# A two-helix minibinder against a GIY-YIG nuclease family protein

The binder covered one face of a helix in a GIY-YIG nuclease family protein from a Candidatus Saccharibacteria bacterium, along with a neighbouring stretch near the N-terminus.

Target sequence: MALSTKTNLGNHQFTGPHRDASSLPALSGVYIITRLVNNQHEIIDVGESSNIAQRIPSHDRMNQWERVANDGFHVWTLLANATQRMLIEQAHRLAYNPVCGER

Starting binder, 90 residues: MSSELEKFYEELVKELDEFIKDIYKAHKKPFKKILRAIEEDEGGELSDEEKEEMKRKVKKRFLKFLNDLLETYNRTREFLKEKYEEEENQ

The two are predicted to dock like this:
Amino acid sequence: MALSTKTNLGNHQFTGPHRDASSLPALSGVYIITRLVNNQHEIIDVGESSNIAQRIPSHDRMNQWERVANDGFHVWTLLANATQRMLIEQAHRLAYNPVCGER
Amino acid sequence: MSSELEKFYEELVKELDEFIKDIYKAHKKPFKKILRAIEEDEGGELSDEEKEEMKRKVKKRFLKFLNDLLETYNRTREFLKEKYEEEENQ
């Protein structure tokens, strides 16, 4: 299953949803957190990590995600190297202005 | 057999990675300063609505820069991979 994102210059396909920590890749990439609003996924946070499976279970914003996503949150991943994940994460944060994380 | 060729292309990729990161950092720093300057508005010249519109325009331009930089990075990586494979097959 895929979450499609769009900016002025391109489209990305994120893999998921990952509902269980054991299904998260222990790999480098970008992650997106969503909640369901009217049966549509709304992006509430974006980040990047050298090891997504390690990052997500210990994430300092987990309580914030749980408060914002009453029916639960969903995790989506896009594998990318260190340079790519830095750029992709920043581009998505600017494009979607998620309610969680950096102000 | 291709260890010297592989090392050469690995060094090119490392130089590309460093170059792209340097460009990104060099543009992110003034982008953040511009956003802060708009929000602080020391002269009181901007309404709240004007501040938000200016910030949106600056963010949109930086987003375009990020997307162009990523596209350039990806295309250059693909070019290097293709050239390495061509030379390896000789």
């Amino acid at each position: 299953m895929a979450l499609s994102t769009k900016t002025n210059l391109g489209n990305h396909q994120f893999t998921g949803p990952h509902r269980d920590a054991s299904s998260l890749p222990a790999l480098s990439g970008v992650y997106i957190i969503t909640r369901l609003v009217n049966n549509q996924h709304e992006i509430i946070d974006v980040g990047e990590s050298s090891n997504i499976a390690q990052r997500i279970p210990s994430h300092d914003r987990m309580n914030q995600w749980e408060r914002v996503a009453n029916d639960g949150f969903h995790v989506w991943t896009l594998l990318a190297n260190a340079t790519q994940r830095m750029l992709i994460e920043q581009a998505h944060r600017l494009a979607y202005n998620p309610v969680c994380g950096e102000r | 057999m291709s260890s010297e060729l592989e090392k050469f292309y690995e060094e090119l990729v490392k130089e590309l990675d460093e170059f792209i990161k340097d460009i990104y950092k060099a543009h992110k720093k003034p982008f953040k300063k511009i956003l802060r300057a708009i929000e602080e508005d020391e002269g009181g010249e901007l309404s709240d609505e004007e501040k938000e519109e200016m910030k949106r325009k600056v963010k949109k331009r930086f987003l375009k820069f990020l997307n162009d930089l990523l596209e350039t990075y990806n295309r250059t990586r693909e070019f290097l991979k293709e050239k390495y494979e061509e030379e390896e097959n000789q």

The target helix offered nonpolar M86, L87, A91 and L94 among polar T83, Q84 and Q90, with N81 just before it and T7, N8 and L9 alongside. All structures and outcomes here were computed from models of the interface, and none was measured. Each mutant was compared with the parent sequence, the best design up to that point.

## D17Q+Y73H

Under D17Q+Y73H, predicted affinity went down. Binder D17, in helix 1, had hydrogen-bonded to target T83, while Y73, in helix 2, had bonded to N81 and rested against T83 and Q84. Neither replacement kept a steady contact, and the binder shifted. Either loss could have been responsible.

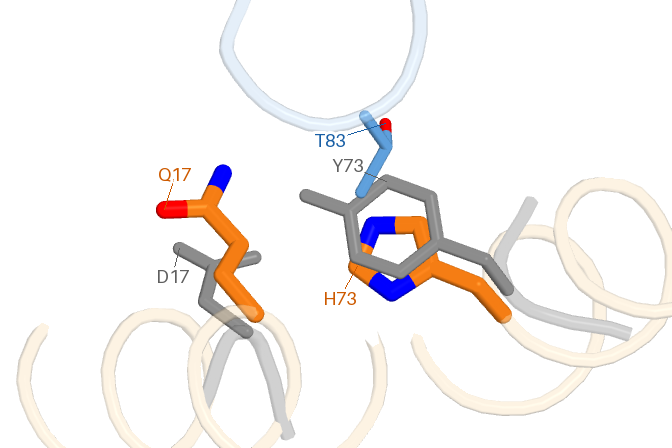
D17Q+Y73H near target T83, with the parent overlaid on the mutant's pose, old side chains gray, new ones orange and target residues blue. Dashes in these pictures mark polar contacts in a single prediction; a bond that most other predictions lack is treated as absent in the text.

## L63W+L66R

L63W+L66R was predicted to impair binding severely. In binder helix 2, L63 had grazed target A91 and L94, and L66 had lain against Q90 and A91. The mutant could not be placed reliably, perhaps because this largely nonpolar patch could not accommodate a bulky ring, a charge, or both.

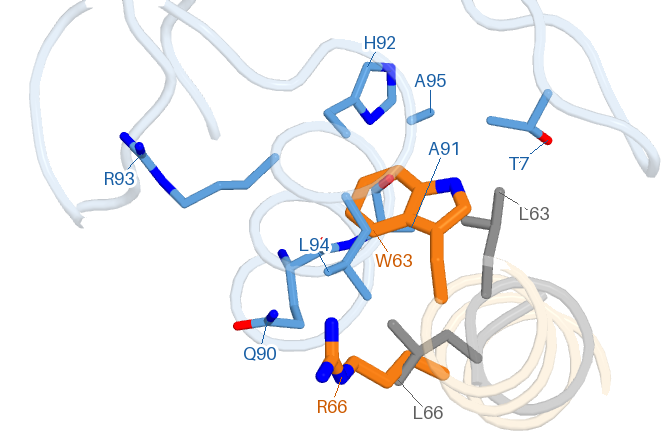
L63W+L66R overlaid on the parent's pose, beside target T7 and Q90 through A95.

## D68A

Carrying D68A, the design was expected to bind about as well as the parent sequence. Neither side chain at this helix 2 position made a lasting contact with the target, so the carboxylate appeared dispensable.

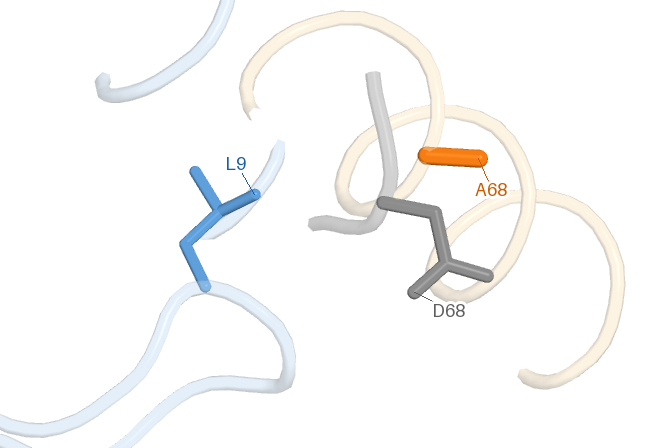
D68A with target L9.

## K59Y+N67L

Under K59Y+N67L, predicted affinity fell sharply. In binder helix 2, K59 had brushed target L94 and N67 had leaned on L9. Both became more hydrophobic, but no dependable binding arrangement emerged to show which mattered.

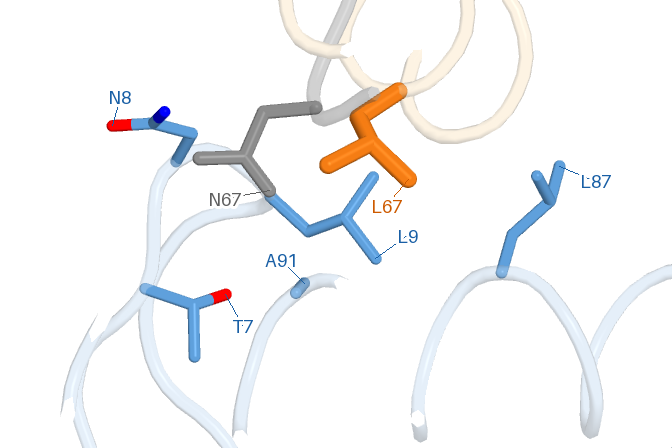
N67L with target T7, N8, L9, L87 and A91.

## K21S

K21S was predicted to make little difference to binding. The helix 1 lysine had lain against target M86, which serine scarcely reached, while binder L63 gained a backbone hydrogen bond with N8. The long side chain seemed unnecessary, and the parent sequence was retained.

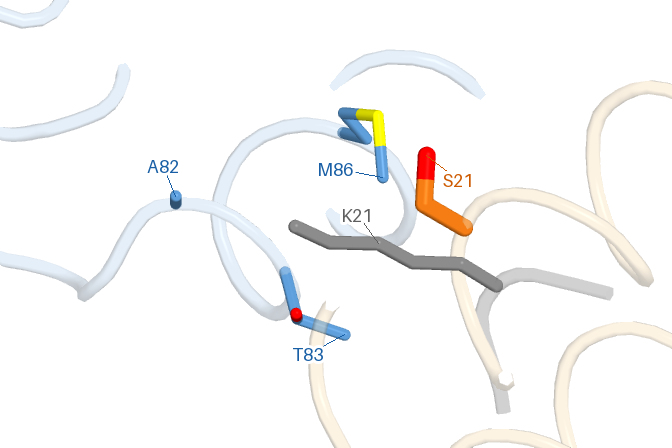
K21S with target A82, T83 and M86.

## D17N+K59R

Carrying D17N+K59R, the design was expected to be a weaker binder than the parent sequence. Asparagine removed the charge from the group bonded to target T83, and arginine put a broader cation beside L94. Conservative as both mutations were, the mutant's placement was uncertain and their effects could not be separated.

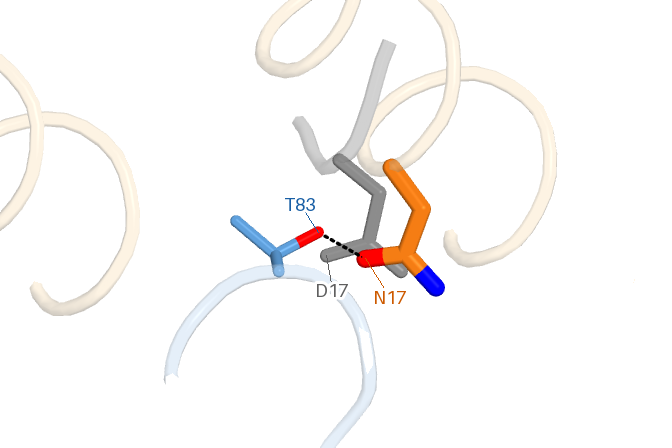
D17N with target T83.

## I20T+K32E

Under I20T+K32E, predicted affinity went up, and this mutant became the parent sequence. In binder helix 1, threonine kept isoleucine's contact with target T83, possibly suiting that polar neighbour better. K32 had only skimmed target E102, and glutamate made no steady contact. The contacts did not explain the gain or assign it to either mutation.

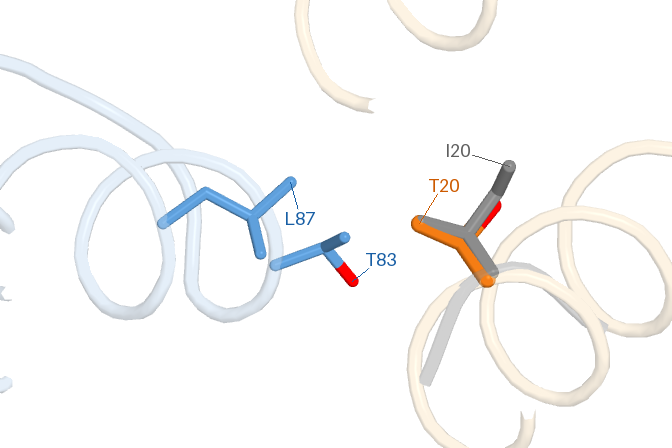
I20T with target T83 and L87.

## Y24N+L70H

Y24N+L70H was predicted to impair binding greatly. Binder Y24 had spanned target M86, L87 and Q90, whereas asparagine only met L87 and hydrogen-bonded to Q90. L70 had covered Q84, L87 and I88, whereas histidine met L9 and L87. Binder K28 also lost its bond to Q90. Reduced nonpolar coverage by the two helices was a plausible cause.

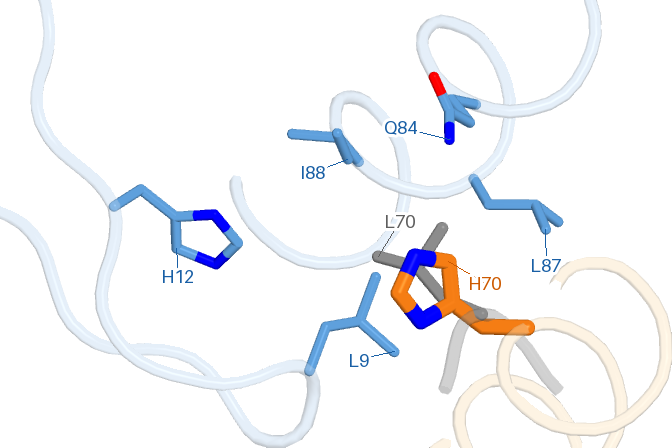
L70H with target L9, H12, Q84, L87 and I88.

## K21E+N67I

Carrying K21E+N67I, the design was modelled as a far weaker binder than the parent sequence. Glutamate kept the contact with target M86 but not T83. Isoleucine still met L9 but could not reproduce the hydrogen bond N67 made to T7 in this parent. The binder moved, losing its bonds to T83 and Q90 and bringing its E32 near the like-charged target E102. Either mutation could have driven the shift.

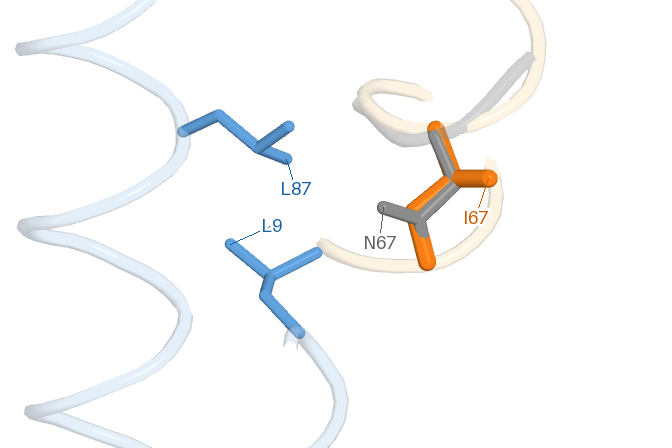
N67I with target L9 and L87, the parent overlaid on the mutant's pose.

## T20L+Y24S

Under T20L+Y24S, predicted affinity dropped steeply, and no credible complex was found. Leucine enlarged the side chain facing target T83, while serine removed the ring that had covered M86, L87 and Q90. As with Y24N, losing the ring may have been costly, but a second mutation again clouded the inference.

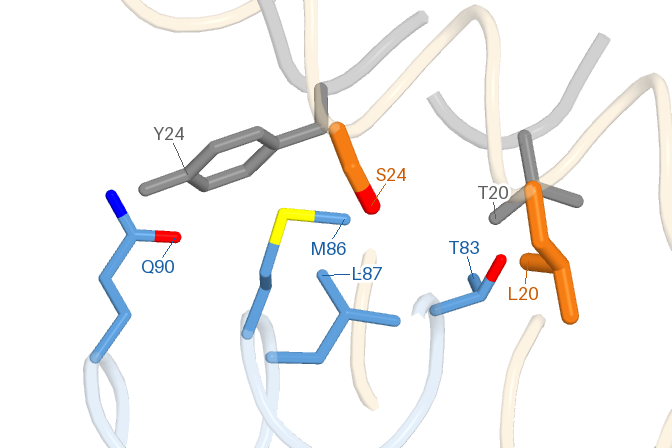
T20L+Y24S with target T83, M86, L87 and Q90.

## F62M

F62M was predicted to leave binding much as it was. Methionine took over the helix 2 phenylalanine's contact with target L94, suggesting that a flexible nonpolar chain could replace the ring. Binder K28 lost its bond to Q90 without evident cost. The parent sequence kept F62.

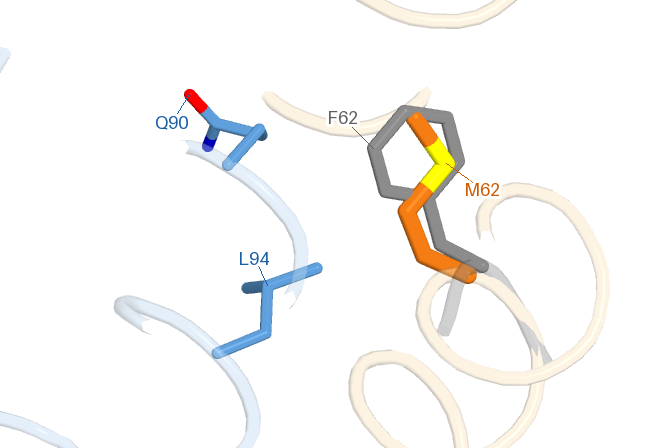
F62M with target Q90 and L94.

## K64I+R77Y

Carrying K64I+R77Y, the design was expected to be a stronger binder than the parent sequence, which it replaced. Both mutations removed positive charges from helix 2 at the rim of the interface. Position 64 only grazed target N8, and position 77 only grazed N81, before and after. Binder N67 moved its packing from L9 to T7, but these small differences left the gain unexplained.

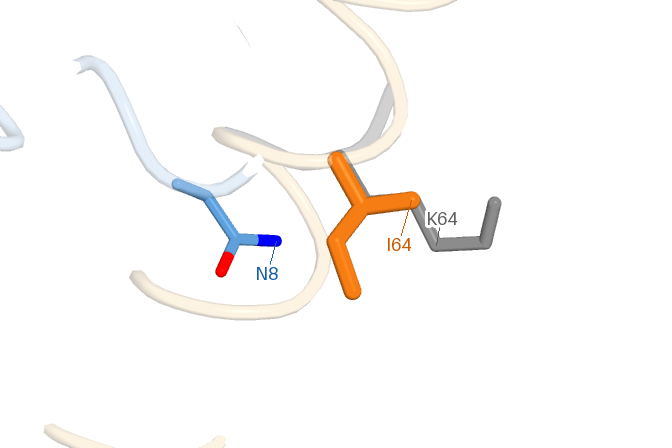
K64I with target N8.

## K28Q+F31Y

Under K28Q+F31Y, predicted affinity went far down. In binder helix 1, glutamine lost the lysine's hydrogen bond to target Q90, while tyrosine, like phenylalanine, merely brushed L94. In helix 2, K59 left L94, L63 left T7, and N67 lost its bond to the T7 backbone. Since F62M had shed the K28 bond harmlessly, these wider losses may have mattered more.

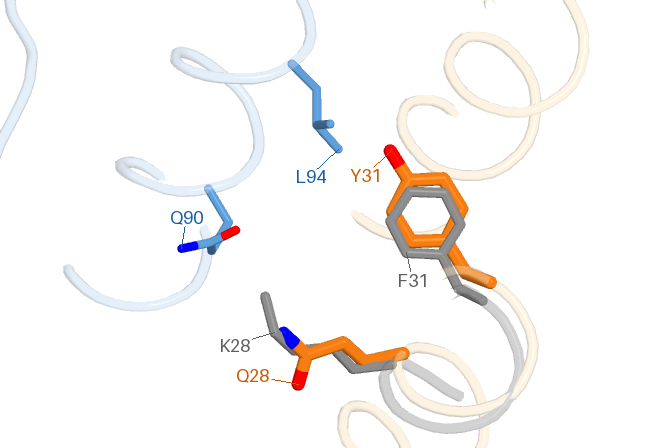
K28Q+F31Y with target Q90 and L94.

## K59Y

K59Y was predicted to impair binding severely, this time as a lone mutation. In this parent, the lysine lay against target L94, and with tyrosine the binder found no convincing placement. Together with the earlier mutants containing K59Y or K59R, this suggested that a slender, flexible chain fitted better than a broad, flat group.

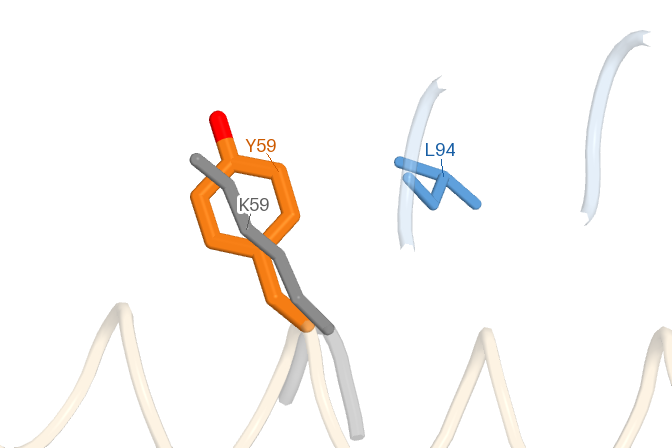
K59Y with target L94.

## L63M

Carrying L63M, the design was modelled as a much weaker binder than the parent sequence. Leucine had bridged target T7 and N8 to A91 and A95, whereas methionine met only N8 and L94. Binder N67 also lost its hydrogen bonds to T7. Leucine's branched shape seemed to hold both target segments, which would also fit the outcome of L63W+L66R.

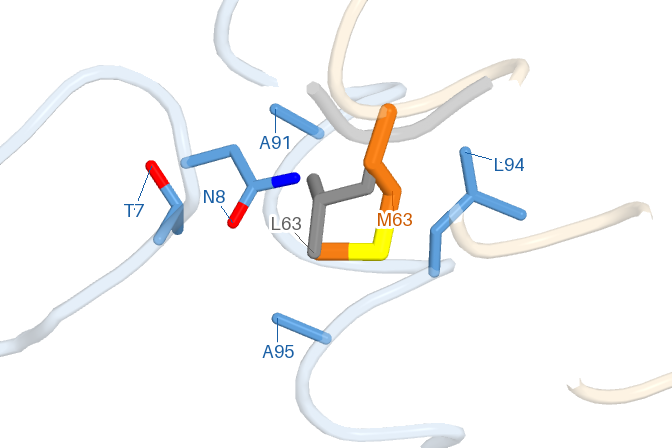
L63M with target T7, N8, A91, L94 and A95.

## D17E

Under D17E, predicted affinity declined sharply. Glutamate kept the charge but lost the hydrogen bond to target T83, and binder K59 and L63 lost contacts at the far end of the interface. Given the earlier D17Q and D17N pairs, the site appeared to favor both the short reach and the carboxylate of aspartate.

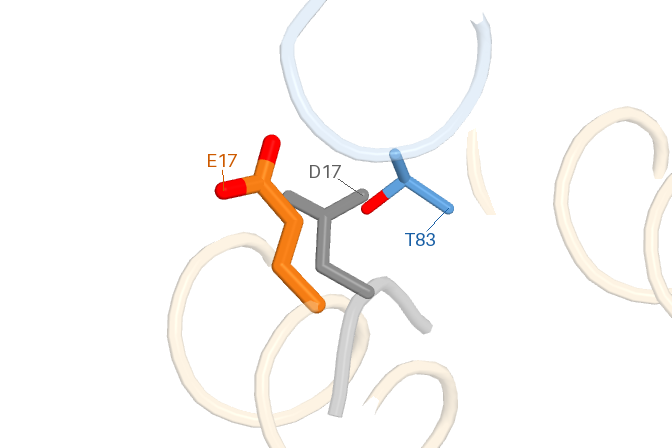
D17E with target T83.

## L66V

L66V was predicted to improve binding, and this mutant became the parent sequence. Valine kept leucine's contacts with target Q90 and A91 and added L87, while binder F62 gained contact with Q90. A compact nonpolar side chain may have let the helices nest more closely, unlike the long, charged arginine tried earlier.

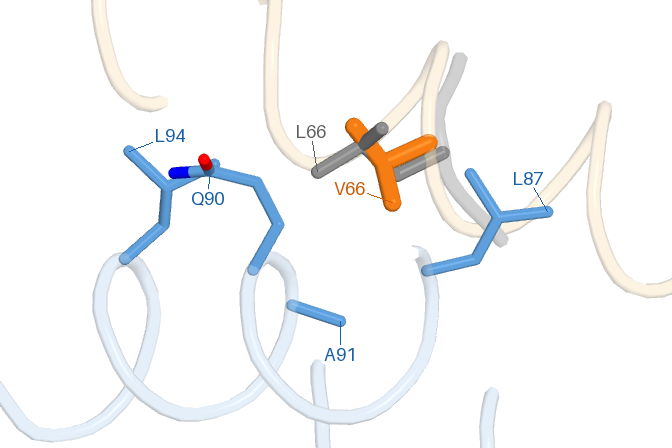
L66V with target L87, Q90, A91 and L94.

## L69R

Carrying L69R, the design was expected to be a far weaker binder than the parent sequence. The helix 2 leucine had rested on target L87, but arginine found no steady partner. The binder shifted, and a new salt bridge from its D17 to target R85 did not make up for lost hydrogen bonds to T83 and Q90. A charge seemed ill suited to covering L87.

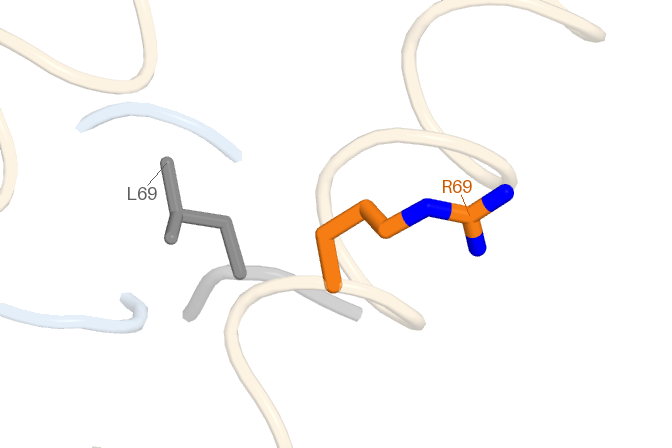
L69R, with the parent overlaid on the mutant's pose.

## N74H

Under N74H, predicted affinity fell steeply. The helix 2 asparagine had hydrogen-bonded to target Q84, and the mutant could not be positioned with confidence. Histidine can also form hydrogen bonds, but its larger ring may not have matched the geometry of the amide.

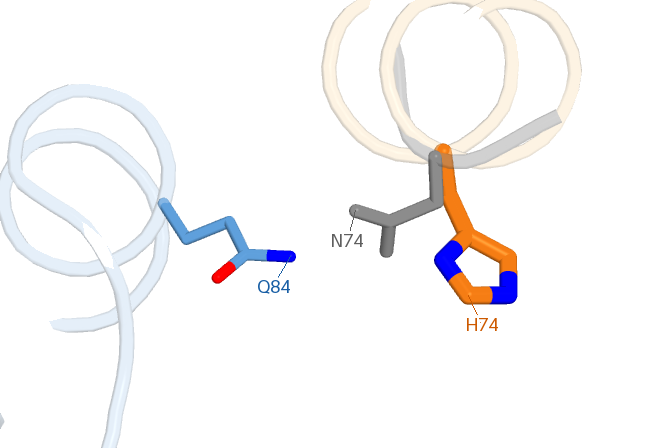
N74H overlaid on the parent's pose, beside target Q84.

## What the target favored in a binder

The best design overall carried I20T+K32E+K64I+L66V+R77Y. It was predicted to bind far better than the starting binder, through a confidently modelled interface.

Final sequence: MSSELEKFYEELVKELDEFTKDIYKAHKKPFEKILRAIEEDEGGELSDEEKEEMKRKVKKRFLIFVNDLLETYNRTYEFLKEKYEEEENQ

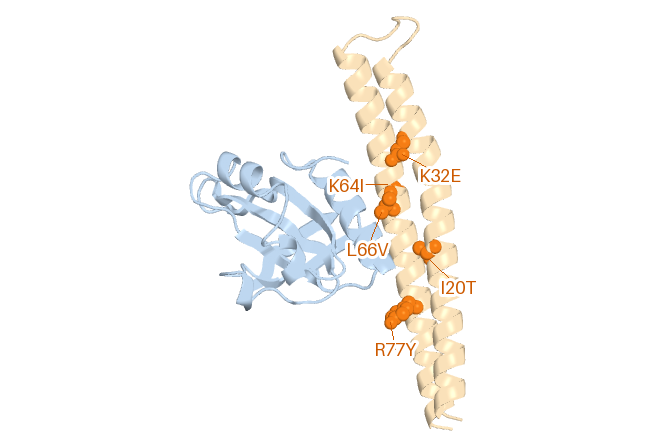
The final complex, with the target pale blue, the binder pale orange and the side chains that differ from the start as orange spheres.

The predictions favored a closely fitted nonpolar centre. Binder L63 bridged target T7 and N8 to the helix around A91, compact V66 sat against L87, Q90 and A91, and L69 and L70 covered L87. The ring of Y24 spanned M86, L87 and Q90, although it was never mutated alone. Beside target L94, the predictions favored lysine at binder position 59 and accepted phenylalanine or methionine at 62.

Around that centre, they favored keeping specific hydrogen bonds from binder to target: D17 to T83, N74 to Q84 and, on evidence from paired mutations, N67 to T7 and Y73 to N81. Binder positions 21 and 68 tolerated smaller residues, while the gains at 20, 32, 64 and 77 were established only in pairs.

The predictions disfavored charge in the nonpolar centre, a ring at binder position 59 or 74, and even the seemingly mild D17E and L63M. On this surface, the length and shape of a side chain appeared to matter as much as its chemical class.